Sequence edits to a nanobody modelled against a bacterial BIG2 domain-containing protein

The target was a BIG2 domain-containing protein from bacteria.

Target sequence: MRRIRLTALLLLVACDNPMTIPVAMSISISPAELSFTAIGQTASVIATVKDQNGAPMAAMIEWMTTDESVASISSEGPVSSITVTSAGTGTATIVASSHPVAVSAAVTVVQDSGATTTLPSADRG

Starting nanobody (the binder), numbered sequentially rather than by an antibody scheme: QVQLVESGGGLVQAEGSLRLSCLVSGDIFSISLLGWYRQAPGKQREFVARISSSGRTRYADSVRGRFTISKDNSKKTLYLQMGSLQPEDTAVYYCRLLHEEDYWGQGTQVTVSS

A model of the two together, with the target as the first chain:
């Protein structure tokens, strides 16, 4: 009967230190891949920083693109969400960084030849 | 693995010039975002200049017009030409490479005497 109290005492060993400051331990990015089929398309990208306890935390996020001629970004930070715009064909990488952690999203931009009419009768034109 | 090796730091008089170099080992040099950052004693690391894979450059306001970033893809070398140096430019200067991961050099000391 009294041994249930010993189990509850073991849980007290994990209590948080009230002086502990959250430290960025990981950063995730969503989506991690962006595929554009035309120039001028947009997509939202979100980065989430987690602390040493796995909890989401507020952090200053720096956003960068490896090639603005392929993929441009709406902000360099400190926001957690940006808009990526396809600026030209090719590949680029979007990096979200909150020192000391960083993560990236791959961007591929291709250019379709405009309207892809699939109606055989329409080619009378 | 990617390694970044800075060189060209040293002691220079105010109004002087200095050229920093960063030699990068690895095949991702030409497709990466490259940059220079600096950290003065007692201050946080701050952005100085960056150059995109397509060659577009950006500068911190404090160095615009005095510093020039450039690169040589064939030598896998990033450069920072620093002119009109002032004592407040005294710092450790770091080379940075961004692609899928974030790489930093060990830094080179620049000291500007008044």
């Amino acid at each position: 009967m009294r041994r249930i109290r010993l189990t509850a005492l073991l849980l007290l060993v994990a209590c948080d230190n009230p002086m502990t400051i959250p430290v960025a331990m990981s950063i995730s990015i969503s989506p991690a891949e962006l595929s554009f089929t035309a120039i001028g398309q947009t997509a939202s990208v979100i980065a989430t920083v987690k602390d040493q306890n796995g909890a989401p935390m507020a952090a200053m996020i720096e956003w960068m693109t490896t090639d603005e001629s392929v993929a441009s970004i709406s902000s360099e930070g400190p926001v957690s969400s940006i808009t990526v715009t396809s600026a030209g064909t090719g590949t680029a990488t979007i990096v979200a960084s909150s020192h000391p952690v960083a993560v990236s999203a791959a961007v591929t931009v291709v250019q379709d030849s405009g309207a892809t009419t699939t109606l055989p009768s329409a080619d009378r034109g | 693995q990617v390694q970044l090796v800075e060189s060209g730091g040293g002691l220079v008089q105010a109004e002087g010039s200095l050229r920093l170099s960063c030699l990068v080992s690895g095949d991702i040099f030409s497709i990466s975002l490259l940059g220079w950052y600096r950290q003065a004693p007692g201050k946080q690391r701050e952005f100085v200049a960056r150059i995109s894979s397509s060659g577009r450059t950006r500068y911190a306001d404090s160095v615009r017009g005095r510093f020039t970033i450039s690169k040589d893809n064939s030598k896998k070398t990033l450069y920072l030409q620093m002119g009109s140096l002032q004592p407040e430019d005294t710092a450790v200067y770091y080379c940075r490479l961004l692609h899928e991961e974030d790489y930093w050099g060990q830094g080179t000391q620049v000291t500007v005497s008044s």

All structures and outcomes here are computational, with a prediction rather than an assay deciding each comparison.

Round 1 tested Arg96His in CDR3 of the binder, where the arginine formed a salt bridge with Glu62 on a target strand. Following this edit, the binder was predicted to bind much more weakly, and the starting design remained the baseline. The variant could not be placed reliably on the target. Histidine is shorter and mostly uncharged at neutral pH, so it probably could not sustain the ion pair.

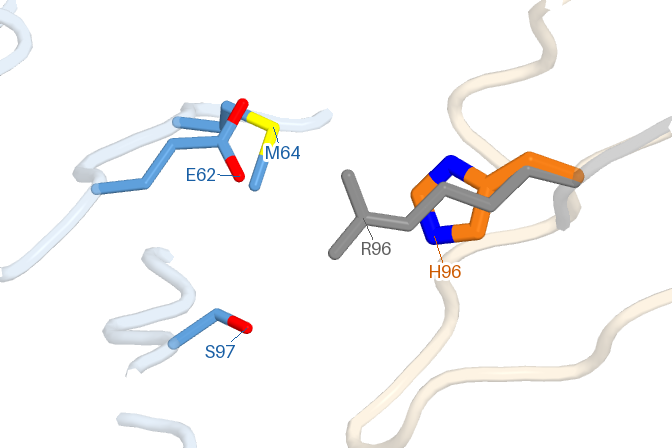
Arg96His laid onto the baseline pose near target Glu62, Met64 and Ser97, with the old side chain gray, the new one orange and target residues blue, as in all close-ups. Each close-up shows one of several predicted models, with close polar atoms joined by dashes; only those that persist from model to model count as bonds in the text.

Round 2 introduced Asp102Met in CDR3, where the aspartate only grazed target Ser97 and Ala102. Due to this edit, the modelled interaction was undermined, and the baseline was kept. No dependable binding arrangement emerged. The aspartate's faint contacts did not explain the loss, although a small polar group may suit this site better than a long hydrophobic one.

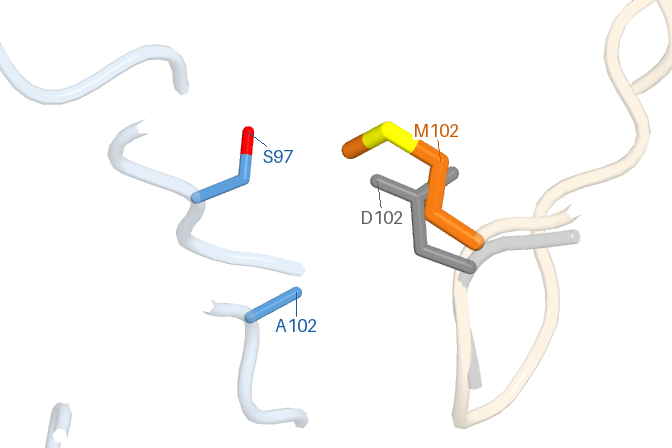
Asp102Met beside target Ser97 and Ala102.

Round 3 tested Arg96Ala, replacing the binder's salt-bridge partner for target Glu62 with a minimal side chain. The edit was flagged for a large predicted affinity loss and was discarded. The position of the binder was again uncertain. With both histidine and alanine faring poorly, the reach and positive charge of arginine appeared important here.

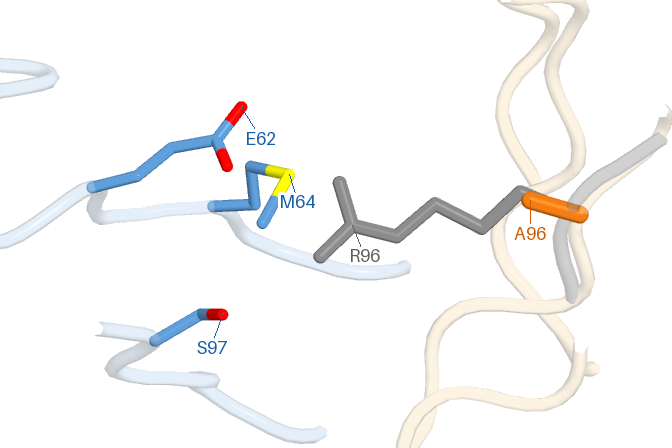
Arg96Ala laid onto the baseline pose near target Glu62, Met64 and Ser97.

Round 4 combined Ser54Arg/Leu98Arg/Asp102Asn. Binder Ser54, in CDR2, had hydrogen-bonded to target Asp67; in CDR3, Leu98 had rested against target Met64 and Val95, and Asp102 had lightly brushed target Ser97 and Ala102. When these edits were introduced, predicted binding weakened greatly, and none was retained. No reliable complex was obtained. An arginine facing the hydrophobic Met64 and Val95 was a plausible liability, but the effects of the three edits could not be separated.

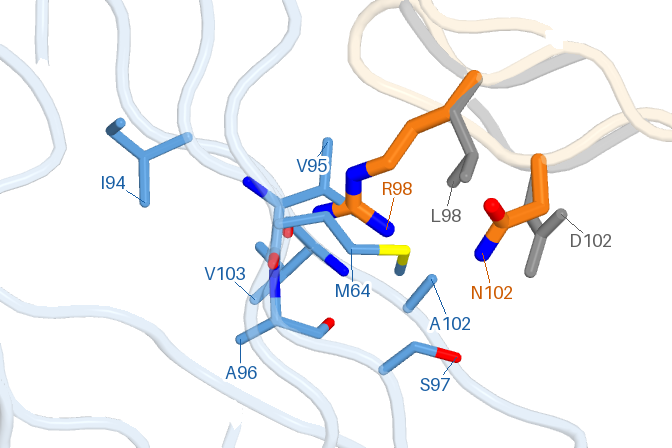
Leu98Arg and Asp102Asn laid onto the baseline pose near target Met64, Val95, Ser97 and Ala102.

Round 5 tested Ser53Leu in CDR2. The serine had hydrogen-bonded to the main chain of target Thr66, and the backbones of the two residues were also bonded. Following the edit, the binder was expected to bind far more weakly, so the baseline stood. The variant had no well-defined placement. Leucine lacks the hydroxyl, and its bulk may have prevented the two loops from approaching closely.

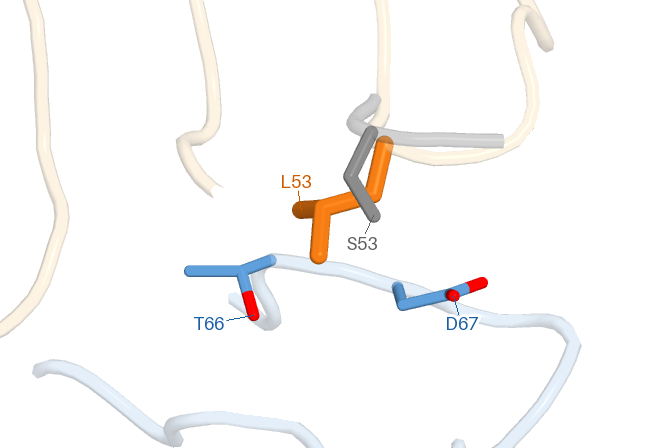
Ser53Leu laid onto the baseline pose near target Thr66 and Asp67.

Round 6 introduced Arg56His in CDR2, where the arginine lay against target Glu68 and formed a salt bridge with it. Due to this edit, the predicted interaction was reinforced, and the variant became the baseline. The histidine settled against target Ser69, which also gained a hydrogen bond from binder Ser54, while the salt bridge between binder Arg58 and target Glu76 disappeared. A compact ring may have fitted this target loop better than a long, flexible chain. Exposed salt bridges often contribute little because water competes for both charges, which might explain why these could be spared.

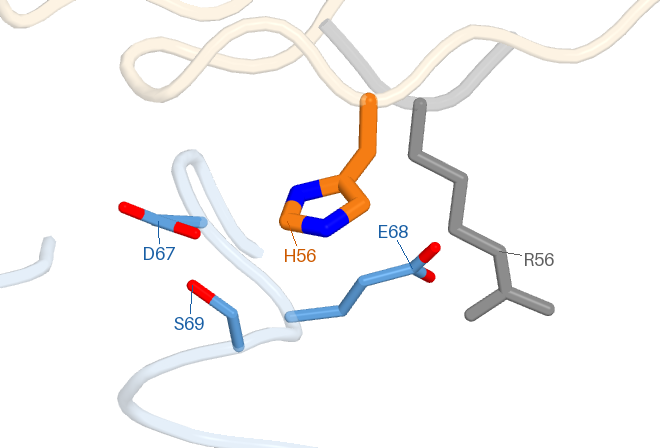
Arg56His beside target Asp67, Glu68 and Ser69.

Round 7 tested Leu33Ala in CDR1, where the leucine contacted target Met64 and Thr66. The edit was flagged for a predicted affinity loss and was not adopted. Alanine still touched Thr66 but no longer reached Met64. Binder Arg58 regained its salt bridge with target Glu76, which apparently did not make up for the lost hydrophobic contact.

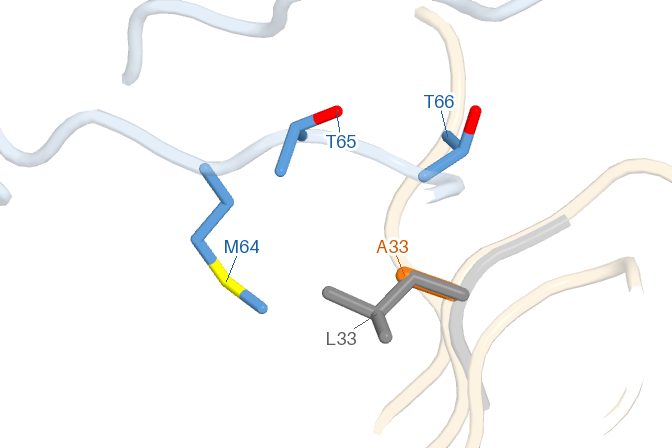
Leu33Ala beside target Met64, Thr65 and Thr66.

Round 8 tested Leu33Ile, exchanging the same binder leucine over target Met64 and Thr66 for its isomer. When isoleucine was introduced, modelled binding weakened, and leucine was retained. The new side chain touched target Met64, Thr65 and Thr66, and the bridge from binder Arg58 to target Glu76 returned. Hydrogen bonds also appeared between binder His99 and target Ser104, through the backbone, and between binder Trp104 and target His99. However, binder Ser53 and Ser54 lost their hydrogen bonds to target Asp67 and Ser69, respectively. Branching close to the backbone may have altered how neighboring CDR2 sat on the target.

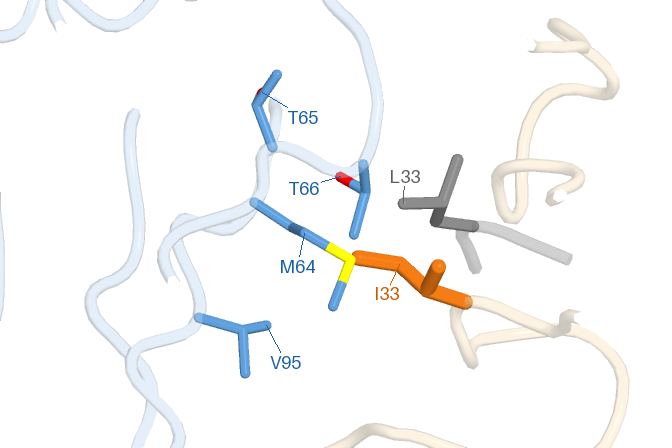
Leu33Ile beside target Met64, Thr65, Thr66 and Val95.

Round 9 introduced Ser52Ala in CDR2, where the serine made only marginal contact with target Thr66 and Asp67. Following this edit, the binder was predicted to bind more strongly, and the baseline now carried Ser52Ala/Arg56His. The binder shifted, and the alanine nestled against Thr66. Binder His56 moved against target Asp67 and hydrogen-bonded to Glu68, while binder Arg58 took over from Arg50 as the salt-bridge partner of target Glu76. Binder Ser53 lost its backbone pairing with Thr66 and its hydrogen bond to Asp67. Removing a hydroxyl with no evident partner probably allowed a snugger fit, although the wider rearrangement may also have contributed.

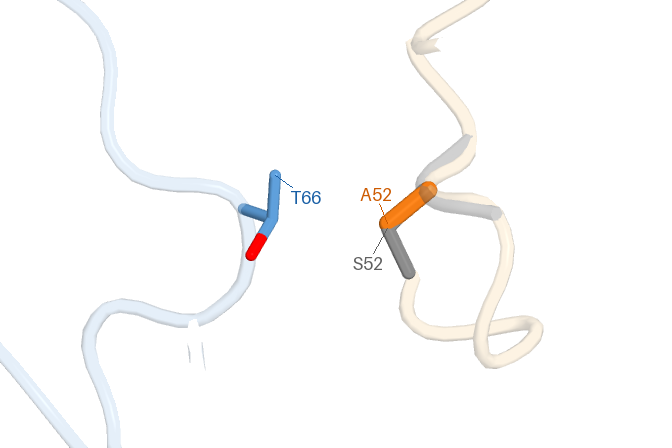
Ser52Ala beside target Thr66, with the previous binder laid onto the new pose.

Round 10 combined Leu33Asn/Leu98Pro/Asp102Ser. Binder Leu33 had contacted target Met64 and Thr66, and Leu98 had contacted target Met64 and Val95. In the current baseline, binder Asp102 hydrogen-bonded to target Ser97, lay against target His99 and Pro100, and made backbone hydrogen bonds with both. Due to these edits, the computed interaction was severely undermined, and the set was dropped. The variant found no convincing placement. Losing both leucines around Met64, constraining CDR3 with proline and removing the carboxylate were all possible causes.

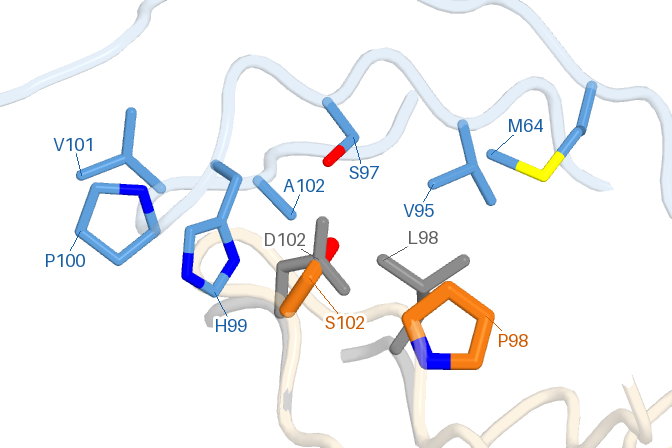
Asp102Ser and Leu98Pro laid onto the baseline pose near target Met64, Val95, Ser97, His99 and Pro100.

Round 11 tested Ala52Gln, enlarging the binder residue that sat against target Thr66. The edit was flagged for a large predicted affinity loss, and alanine stayed. The binder shifted again, with the glutamine touching target Thr66 and Glu68 and hydrogen-bonding to the backbone of Thr65 and Glu68. Binder Arg50 regained its bridge to target Glu76, and Ser53 its bonds to the Thr66 backbone. In exchange, binder His56 lost its packing against target Asp67, and binder Asp102 lost both its packing and its backbone pairing with target Pro100. The longer side chain seemed to force a less favorable orientation, despite its new hydrogen bonds.

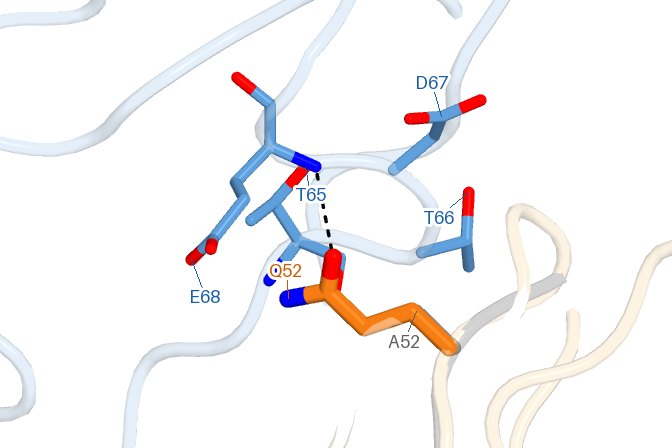
Ala52Gln beside target Thr65, Thr66, Asp67 and Glu68, with the previous binder laid onto the new pose.

Round 12 revisited Leu33Ala on the current baseline, in which the leucine still covered target Met64 and Thr66. When alanine was introduced, expected binding fell sharply, and the edit was set aside. This time no trustworthy arrangement was found. The larger penalty than in round 7 suggested that the shifted binder relied more heavily on this leucine.

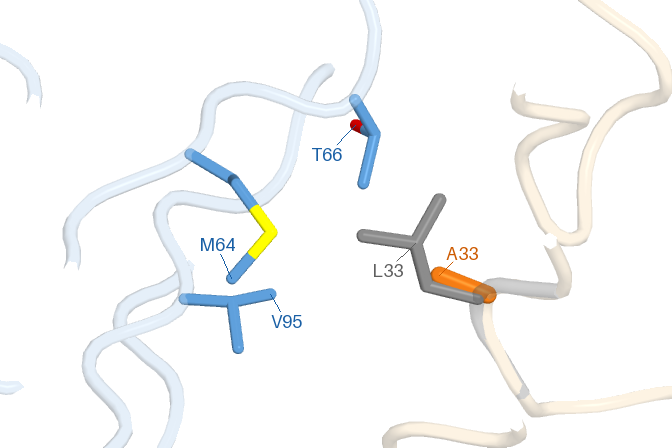
Leu33Ala laid onto the baseline pose near target Met64, Thr66 and Val95.

Round 13 introduced Asp102Val at the CDR3 position that engaged target Ser97, His99 and Pro100. Following the edit, the binder was predicted to bind much more weakly, and the baseline was unchanged. Its placement could not be established with confidence. Valine cannot form side-chain hydrogen bonds, and its branching may also have disturbed the backbone pairing with the target loop.

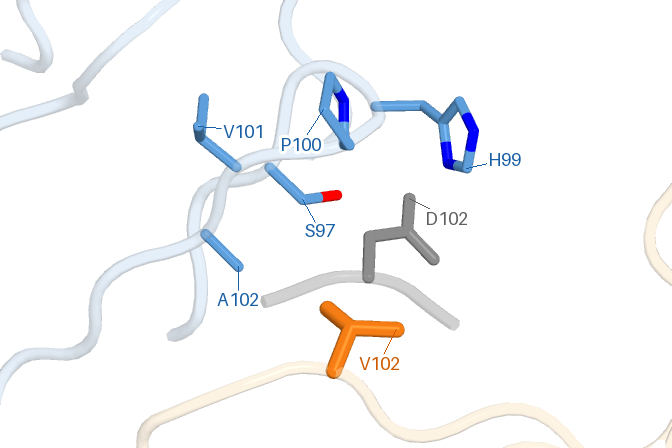
Asp102Val beside target Ser97, His99, Pro100, Val101 and Ala102.

Round 14 tested His56Ser in CDR2, where the histidine leaned on target Asp67 and hydrogen-bonded to Glu68. Due to this edit, the modelled interaction was greatly undermined, and histidine was kept. The serine only skimmed target Thr66 and Asp67. Read alongside round 6, this suggested that shortening the original arginine was not enough: the ring probably supplied useful contact surface as well as hydrogen bonding.

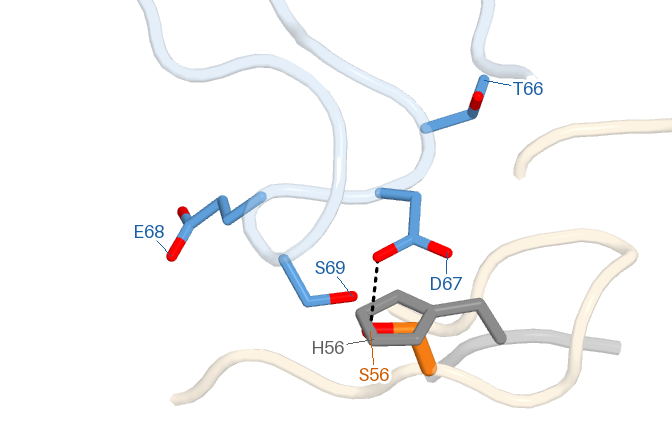
His56Ser beside target Thr66, Asp67, Glu68 and Ser69.

Round 15 introduced Asp102Glu, lengthening by one methylene the binder side chain that engaged target Ser97, His99 and Pro100. The edit was flagged for a large predicted affinity loss and was not carried forward. The complex was again poorly defined. Because the charge was preserved, the result implied that the exact position of the carboxylate mattered, consistent with the poor showing of methionine and valine.

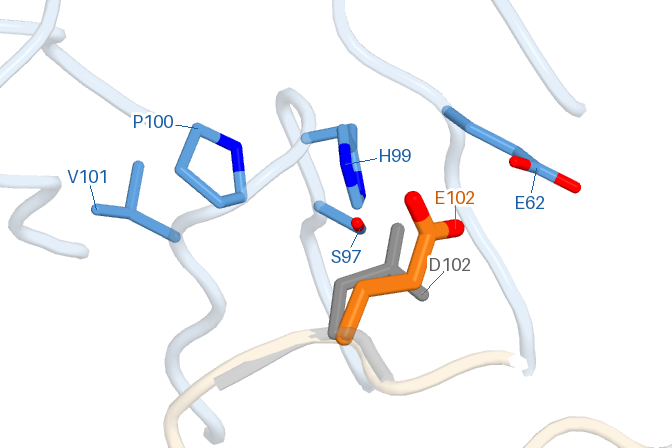
Asp102Glu laid onto the baseline pose near target Glu62, Ser97, His99, Pro100 and Val101.

Round 16 combined Arg58Lys/Leu98Thr/Glu101Gln. Binder Arg58, in CDR2, had formed a salt bridge with target Glu76; in CDR3, Leu98 had lain against target Met64 and Val95, and Glu101 had just reached target Pro100 and Ala102. When these edits were introduced, predicted binding improved, and all three entered the baseline. Lysine preserved the bridge to Glu76. Threonine only brushed target Met64, Val95 and Ala102, and glutamine similarly grazed Pro100, Val101 and Ala102. Binder His56 gained a hydrogen bond to target Asp67, and binder Asp102 another to target His99, while Leu33 lost contact with target Thr66. Removing a negative charge near an acidic target, or letting CDR3 settle around a smaller residue, may have helped, but no single edit could be credited.

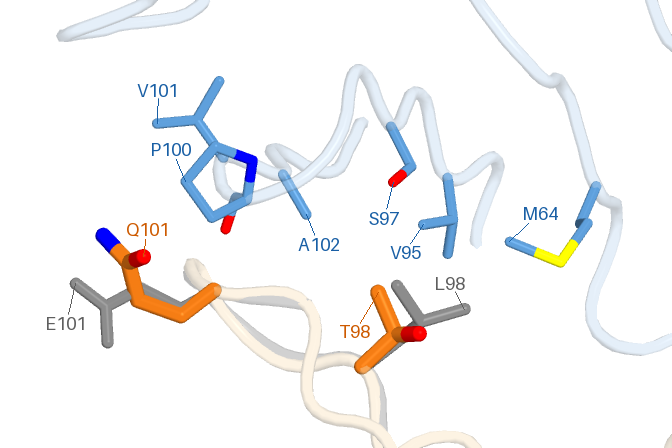
Leu98Thr and Glu101Gln beside target Met64, Val95, Ser97, Pro100, Val101 and Ala102.

The best design overall came from round 16 and carried Ser52Ala/Arg56His/Arg58Lys/Leu98Thr/Glu101Gln. It had a confidently modelled interface and was predicted to bind far more strongly than the starting nanobody.

Final sequence: QVQLVESGGGLVQAEGSLRLSCLVSGDIFSISLLGWYRQAPGKQREFVARIASSGHTKYADSVRGRFTISKDNSKKTLYLQMGSLQPEDTAVYYCRLTHEQDYWGQGTQVTVSS

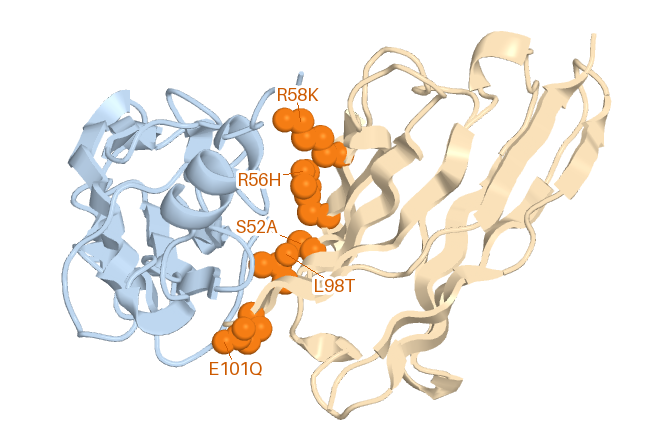
The whole final complex, with the target pale blue, the binder pale orange and side chains that differ from the start shown as orange spheres.

Taken together, the predictions favored a binder that covered target Met64 and engaged the polar residues on either side with closely fitting side chains. In CDR3, they favored the long, positive Arg96 opposite target Glu62 and the short, acidic Asp102 against target Ser97, His99 and Pro100. In CDR1, leucine at position 33 was preferred over Met64, which binder Arg50 also contacted while hydrogen-bonding to the target Thr65 backbone. In CDR2, the preferred residues were a small, nonpolar alanine at 52 against target Thr66 and a histidine at 56 against target Asp67. Either arginine or lysine at 58 could pair with target Glu76, and threonine at 98 and glutamine at 101 were accommodated as part of a combined change.

The predictions argued against shortening or neutralizing binder Arg96, replacing Asp102 even with glutamate, shrinking Leu33 or swapping it for isoleucine, placing glutamine at 52 or leucine at 53, and reducing His56 to serine. Arginine and proline at 98 appeared only in unfavorable combinations and remained suspect. Extra hydrogen bonds or salt bridges did not by themselves improve predicted binding, and appeared useful only when the fit of CDR2 and CDR3 against the target loops was preserved.